# Nanobody design against a DUF4387 domain-containing protein

Target, a DUF4387 domain-containing protein from Bacillota (possibly one domain of it): MVKLVEVAKILRSKNAGPFEITLDVLFDDKEIYDQIKNGGVITKEKVAKIYHLSIEDIHHLVYFDQALGIKITMARKISSGSPGDRDVYGAQQHVPLMNLEL

Starting nanobody (VHH): QVQLQESGGGLVQAGGSLRLSCTASGRTSSIIYIGWFRQAPGKEREFVATVAWRRDYTDYADSVKGRFTISRDNAKNTVYLQMNSLKPEDTAVYYCAARVSIFGYGAKAYSYWGQGTQVTVSS

The target site combines nonpolar residues (Met1, Val2, Val7, Ile32, Ile36, Val41, Leu102) with polar Gln35 and acidic Glu6, Asp28, Asp29 and Glu31. Numbering runs sequentially along each chain and follows no antibody scheme. All structures here are modeled, so every effect on binding is a prediction.

At the start, the binder's CDR1 rests Ile32 against target Glu31 and Ile32. In CDR2, Arg54 forms a salt bridge with target Asp29, while Arg55 and Tyr57 meet target Glu6. In CDR3, the backbones of Val100 and Ile102 hydrogen-bond to target Gln35, and Ile102 and Phe103 lie against the neighboring nonpolar surface. Each round changes the binder and compares the result with the incumbent, the best design so far.

Round 1. Changing tyrosine 33 to glycine and isoleucine 102 to proline is predicted to be very harmful. Binder Tyr33 only grazes the target, but Ile102 contacts target Ile32, Gln35, Ile36 and Leu102. The variant has no reliable pose. Proline lacks an amide hydrogen and restricts the backbone, which may disturb the bond to Gln35, though glycine could also loosen CDR1.

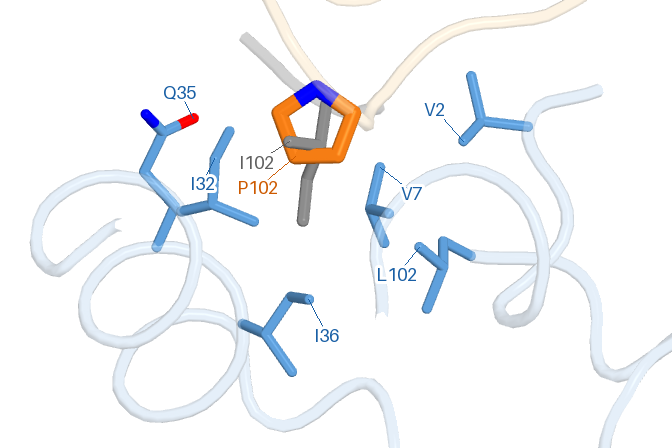
Isoleucine 102 to proline near target Ile32, Gln35, Ile36 and Leu102, with the old side chain gray, the new one orange and target residues blue. Throughout, dashed lines are the polar contacts of just the one model drawn; the text follows the consensus of the predictions, so the two can differ.

Round 2. With arginine 55 to serine and isoleucine 102 to tryptophan, the design is far less likely to bind, by the model. No convincing complex emerges. Serine is probably too short to replace Arg55's hydrogen bond to the target's Glu6 backbone, and tryptophan may be too bulky for the space beside target Gln35.

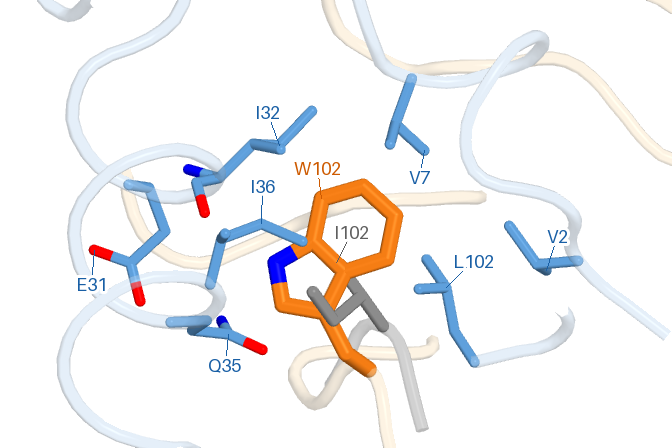
Isoleucine 102 to tryptophan, overlaid on the earlier pose, near target Ile32, Gln35, Ile36 and Leu102.

Round 3. The variant with serine 30 to aspartate and arginine 99 to isoleucine is predicted to bind much worse. The original residues only brush target Glu31 and Val2, respectively, so their contacts do not explain why the pose becomes uncertain. Both changes make the binder more negative, which may suit this acidic site poorly.

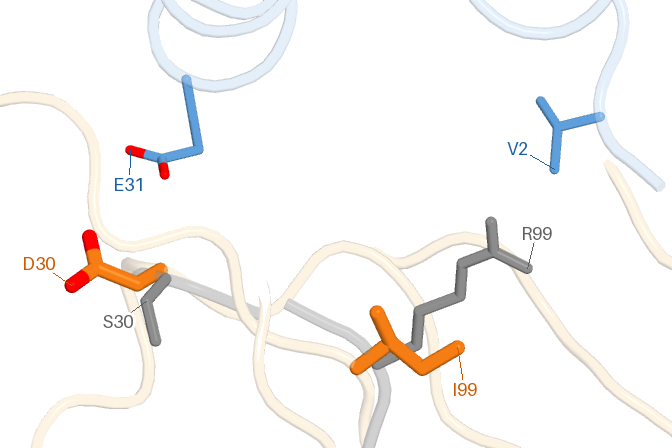
Serine 30 to aspartate and arginine 99 to isoleucine, overlaid on the earlier pose, with target Val2 and Glu31.

Round 4. Isoleucine 32 to tryptophan, together with serine 101 to asparagine, is predicted to be very harmful. Binder Ile32 fits against target Glu31 and Ile32, whereas Ser101 hardly reaches target Gln35. The model cannot place the variant with confidence. Crowding by the large indole ring is plausible, but its effect is not isolated.

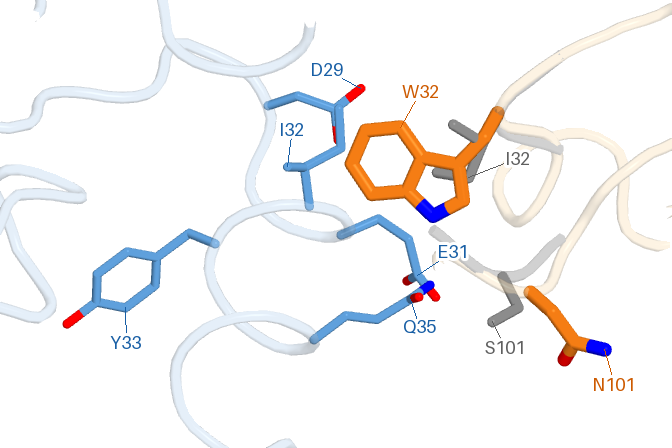
Isoleucine 32 to tryptophan and serine 101 to asparagine, overlaid on the earlier pose, near target Glu31, Ile32 and Gln35.

Round 5. Tyrosine 33 to asparagine and isoleucine 102 to valine are predicted to be harmless as a pair, with no clear gain. Asn33 adds a hydrogen bond to target Glu6, while Arg55 loses its bond to that residue's backbone. Val102 keeps its backbone bond to target Gln35 but gives up target Ile32 and Ile36. Gains and losses appear to cancel, and the starting design remains the incumbent.

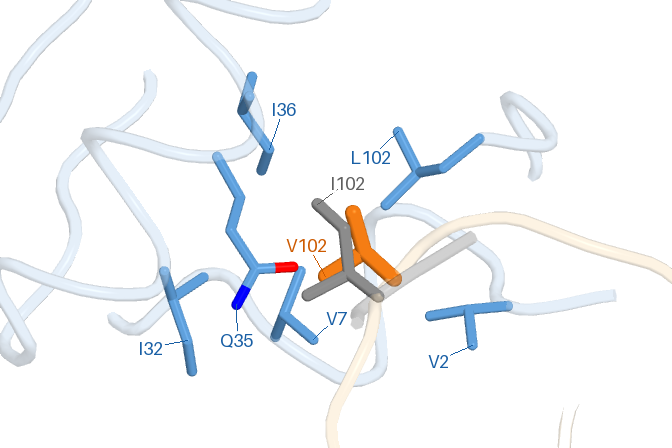
Isoleucine 102 to valine, with target Ile32, Gln35, Ile36 and Leu102.

Round 6. After tyrosine 33 to methionine and tyrosine 57 to asparagine, the design is predicted to bind worse. Its pose is unreliable. Asparagine may not replace the broad ring that Tyr57 lays against target Glu6, and methionine offers that acid no hydrogen-bond donor. Either could contribute.

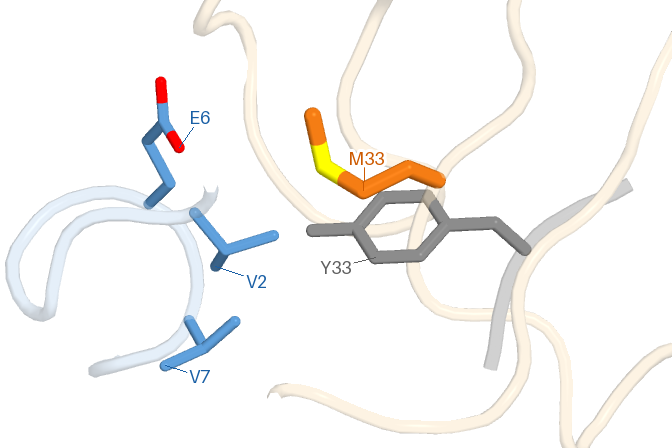
Tyrosine 33 to methionine, with target Val2, Glu6 and Val7.

Round 7. Serine 101 to histidine makes the design far more likely to bind, by the model. Like serine, histidine only skims target Gln35, so its own contacts do not explain the gain. The pose shifts: binder Arg27 forms salt bridges with target Asp29 and Glu31, Arg54 moves from Asp29 to Asp28, and binder Ile32 leaves target Glu31 and Ile32. Histidine may act indirectly through the shape of CDR3. This design becomes the incumbent.

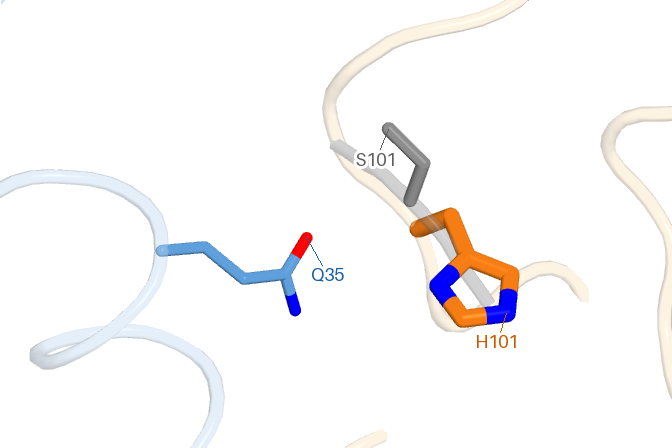
Serine 101 to histidine beside target Gln35.

Round 8. Combining tyrosine 33 to threonine with valine 100 to isoleucine is predicted to be very harmful. In the incumbent's pose, binder Tyr33 lies against target Val2 and hydrogen-bonds to Glu6, while Val100's backbone bonds to target Gln35. The variant has no dependable pose. Threonine may fall short of Glu6, or isoleucine may disturb CDR3.

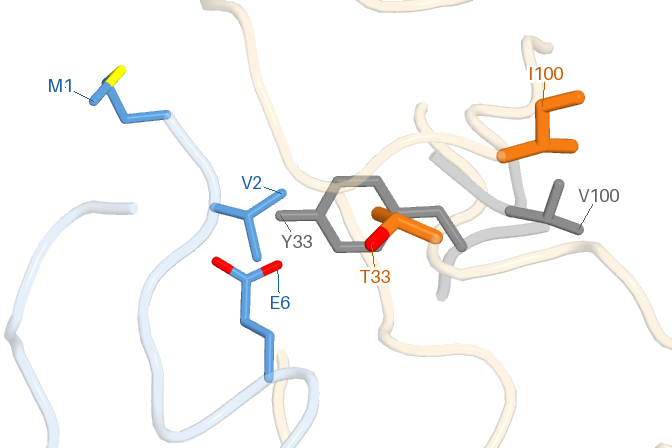
Tyrosine 33 to threonine and valine 100 to isoleucine, with target Met1, Val2 and Glu6.

Round 9. Isoleucine 32 to valine is predicted to be harmless, leaving the design about level with the incumbent. Valine keeps the contact with target Val7 and adds Val2, while binder Ile102 picks up target Ile32. Either branched, nonpolar side chain seems to fit here. The incumbent stays.

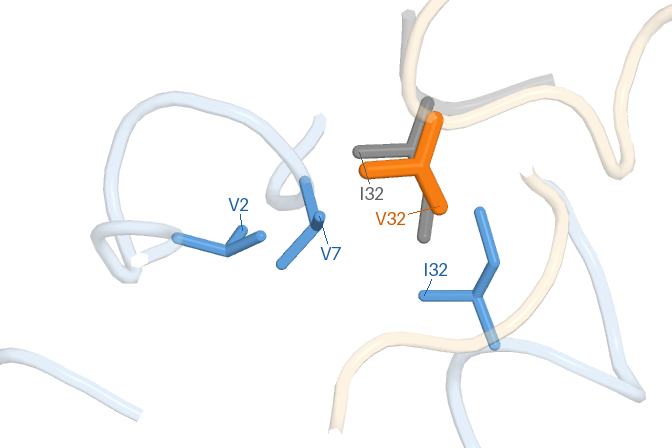
Isoleucine 32 to valine, with target Val2, Val7 and Ile32.

Round 10. With arginine 27 to glutamine and arginine 54 to isoleucine, the binder is predicted to bind much worse. Arg27 pairs with target Asp29 and Glu31, and Arg54 with Asp28. Neither neutral replacement can form a salt bridge, and no trustworthy pose remains. Positive charge probably helps anchor this edge, though the two arginines' shares are unknown.

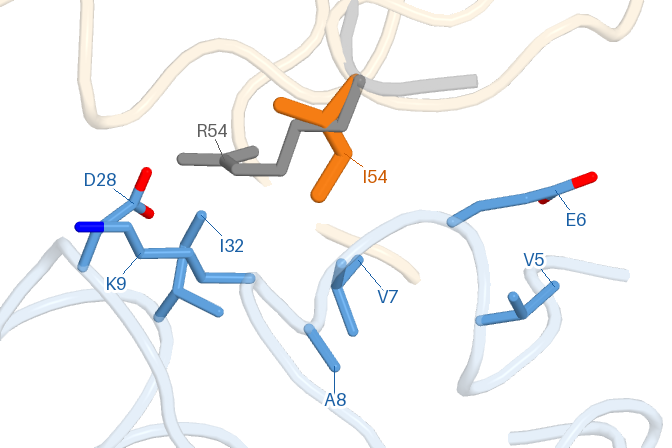
Arginine 54 to isoleucine, overlaid on the earlier pose, near target Val7, Lys9 and Asp28.

Round 11. Serine 29 to leucine, along with isoleucine 102 to valine, is predicted to be helpful. Leu29 gives up serine's hydrogen bond to target Asp29 but still rests against it. Val102 preserves isoleucine's contacts with target Gln35, Ile36 and Leu102, and binder Arg99 gains contact with target Val2. A closer fit is possible, but neither change can be credited alone. Both enter the incumbent.

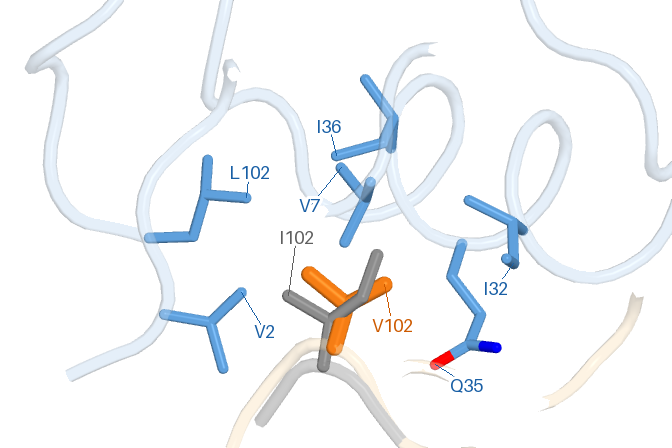
Isoleucine 102 to valine among target Val7, Gln35, Ile36 and Leu102.

Round 12. Leucine 29 to proline leaves the design far less likely to bind, by the model. Proline loses leucine's contact with target Asp29 and only grazes Glu31, and binder Arg27 loses its salt bridge to Asp29. New bonds from binder Ser30 to target Glu31 and from Arg55 to target Asp28 do not compensate. The rigid ring probably reshapes CDR1.

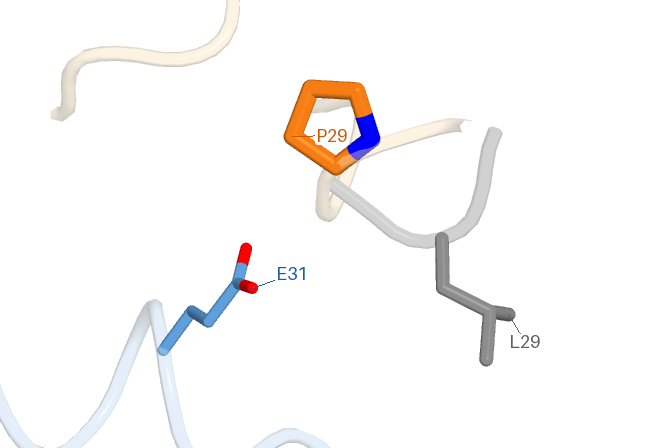
Leucine 29 to proline near target Glu31, with the old binder overlaid on the new pose.

Round 13. The design carrying isoleucine 32 to valine and tyrosine 33 to arginine is predicted to bind better. Val32 keeps the contacts with target Val2, Val7 and Ile32. Arg33 still lies against Val2, replaces tyrosine's hydrogen bond to Glu6 with a salt bridge, and bonds to the target's Met1 backbone. Since valine alone was neutral on an earlier incumbent, arginine is the likelier source of the gain. Both changes are carried forward.

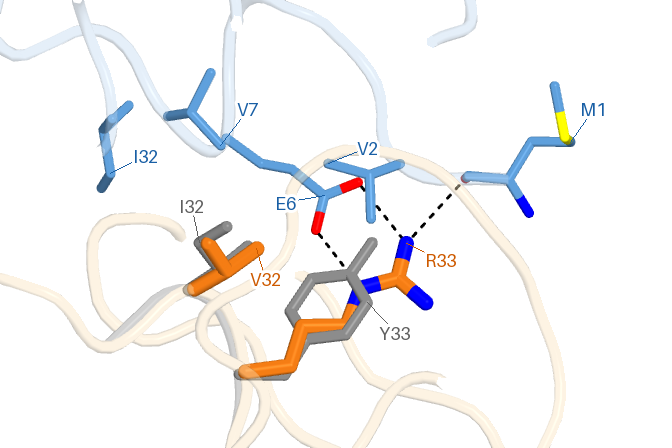
Isoleucine 32 to valine and tyrosine 33 to arginine, with target Met1, Val2, Glu6, Val7 and Ile32.

Round 14. Changing isoleucine 31 to arginine and valine 32 to tryptophan is predicted to be very harmful. Binder residue 31, previously almost clear of the target, gains a salt bridge to Asp29, but Arg27 and Leu29 lose their hold on that acid. Trp32 makes no lasting contact where valine met target Val2, Val7 and Ile32. As in round 4, tryptophan may be too large, although Arg31 could also be displacing Arg27.

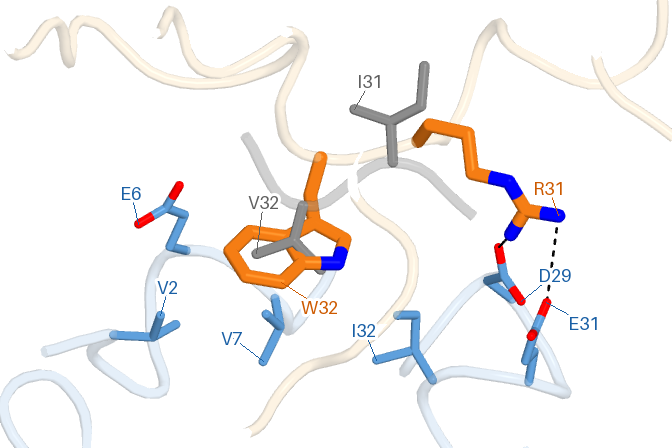
Isoleucine 31 to arginine and valine 32 to tryptophan, with target Val2, Val7, Asp29 and Ile32.

Round 15. With leucine 29 to glutamate, the design is less likely to bind, by the model. An uncharged contact with target Asp29 gives way to two negative charges close together, which probably repel. Binder Val32 also loses target Ile32, and Arg99 loses target Val2.

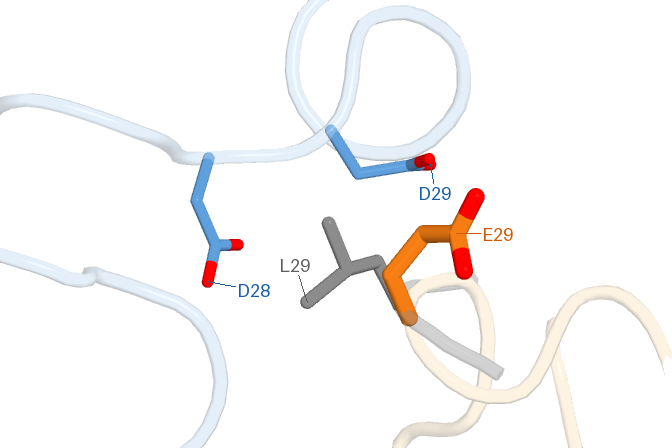
Leucine 29 to glutamate beside target Asp28 and Asp29.

Round 16. Arginine 54 to asparagine plus phenylalanine 103 to methionine gives a design predicted to bind much worse. Asn54 has no stable contact in place of the salt bridge to target Asp28. Met103 retains target Val41 and Leu102 but misses Gln35 and Gly39, which the flat aromatic ring also covers. Both losses may matter.

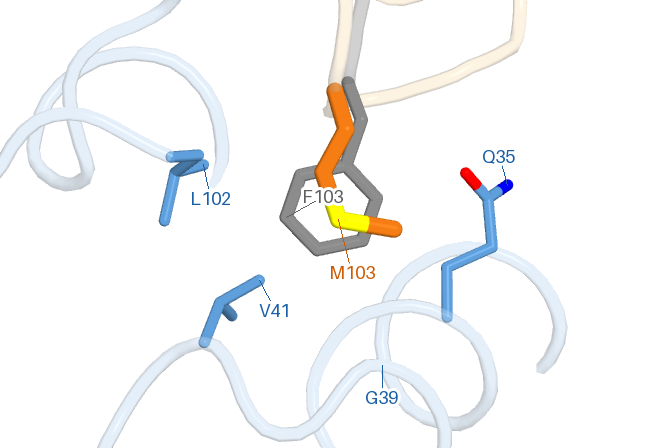
Phenylalanine 103 to methionine, with target Gln35, Gly39, Val41 and Leu102.

Round 17. Arginine 33 to asparagine is predicted to be very harmful. The salt bridge to target Glu6 and the bond to Met1's backbone disappear, and Asn33 only brushes Val2 and Glu6. Binder Arg27 and Leu29 also lose target Asp29. Asparagine was tolerated in round 5, but there it replaced a marginal tyrosine in a different design. Here it appears to lack arginine's reach and charge.

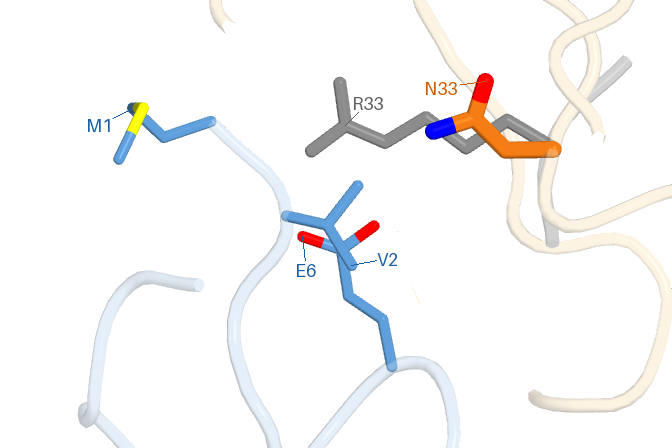
Arginine 33 to asparagine, with target Met1, Val2 and Glu6.

Round 18. With valine 102 to tyrosine and phenylalanine 103 to asparagine, binding is far less likely, by the model. Val102 sits against target Val7 and Gln35, and Phe103 spans target Gln35, Gly39, Val41 and Leu102. The variant cannot be positioned reliably. Tyrosine may crowd the first spot, while small, polar asparagine probably covers the second poorly.

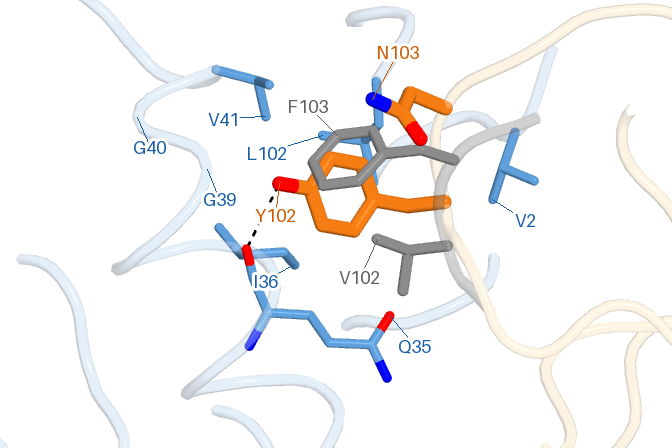
Valine 102 to tyrosine and phenylalanine 103 to asparagine, with target Gln35, Ile36, Gly39, Val41 and Leu102.

The best design overall comes from round 13 and carries Leu29, Val32, Arg33, His101 and Val102. It is predicted to bind far better than the start, with a confidently modeled interface.

Final sequence: QVQLQESGGGLVQAGGSLRLSCTASGRTLSIVRIGWFRQAPGKEREFVATVAWRRDYTDYADSVKGRFTISRDNAKNTVYLQMNSLKPEDTAVYYCAARVHVFGYGAKAYSYWGQGTQVTVSS

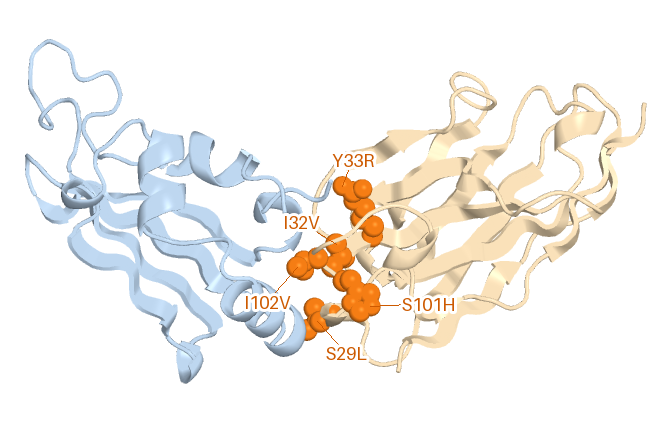
The final complex, with the target pale blue, the binder pale orange and side chains that differ from the start as orange spheres.

Against this target, the predictions favor long, positive side chains facing the acids: binder Arg27 at Asp29 and Glu31, Arg54 at Asp28, and Arg33 at Glu6. Of these, only Arg33 is supported by a single change. Binder position 29 does well with leucine against target Asp29, while Arg55 bonds to the target backbone at Val5 and Ala8 and Tyr57 rests on Glu6.

On the nonpolar surface, they favor compact, branched residues, valine or isoleucine, at binder positions 32 and 102, with phenylalanine at 103 over target Gly39, Val41 and Leu102. The backbone bonds from binder positions 100 and 102 to target Gln35 persist from start to finish, and histidine at 101 is favored despite its slight contact.

The model disfavors glutamate or proline at binder position 29 and asparagine in place of Arg33. On the weaker evidence of paired changes, it also argues against bulky aromatics at 32 or 102, proline at 102, replacing Phe103, and removing the arginines that face the acidic edge.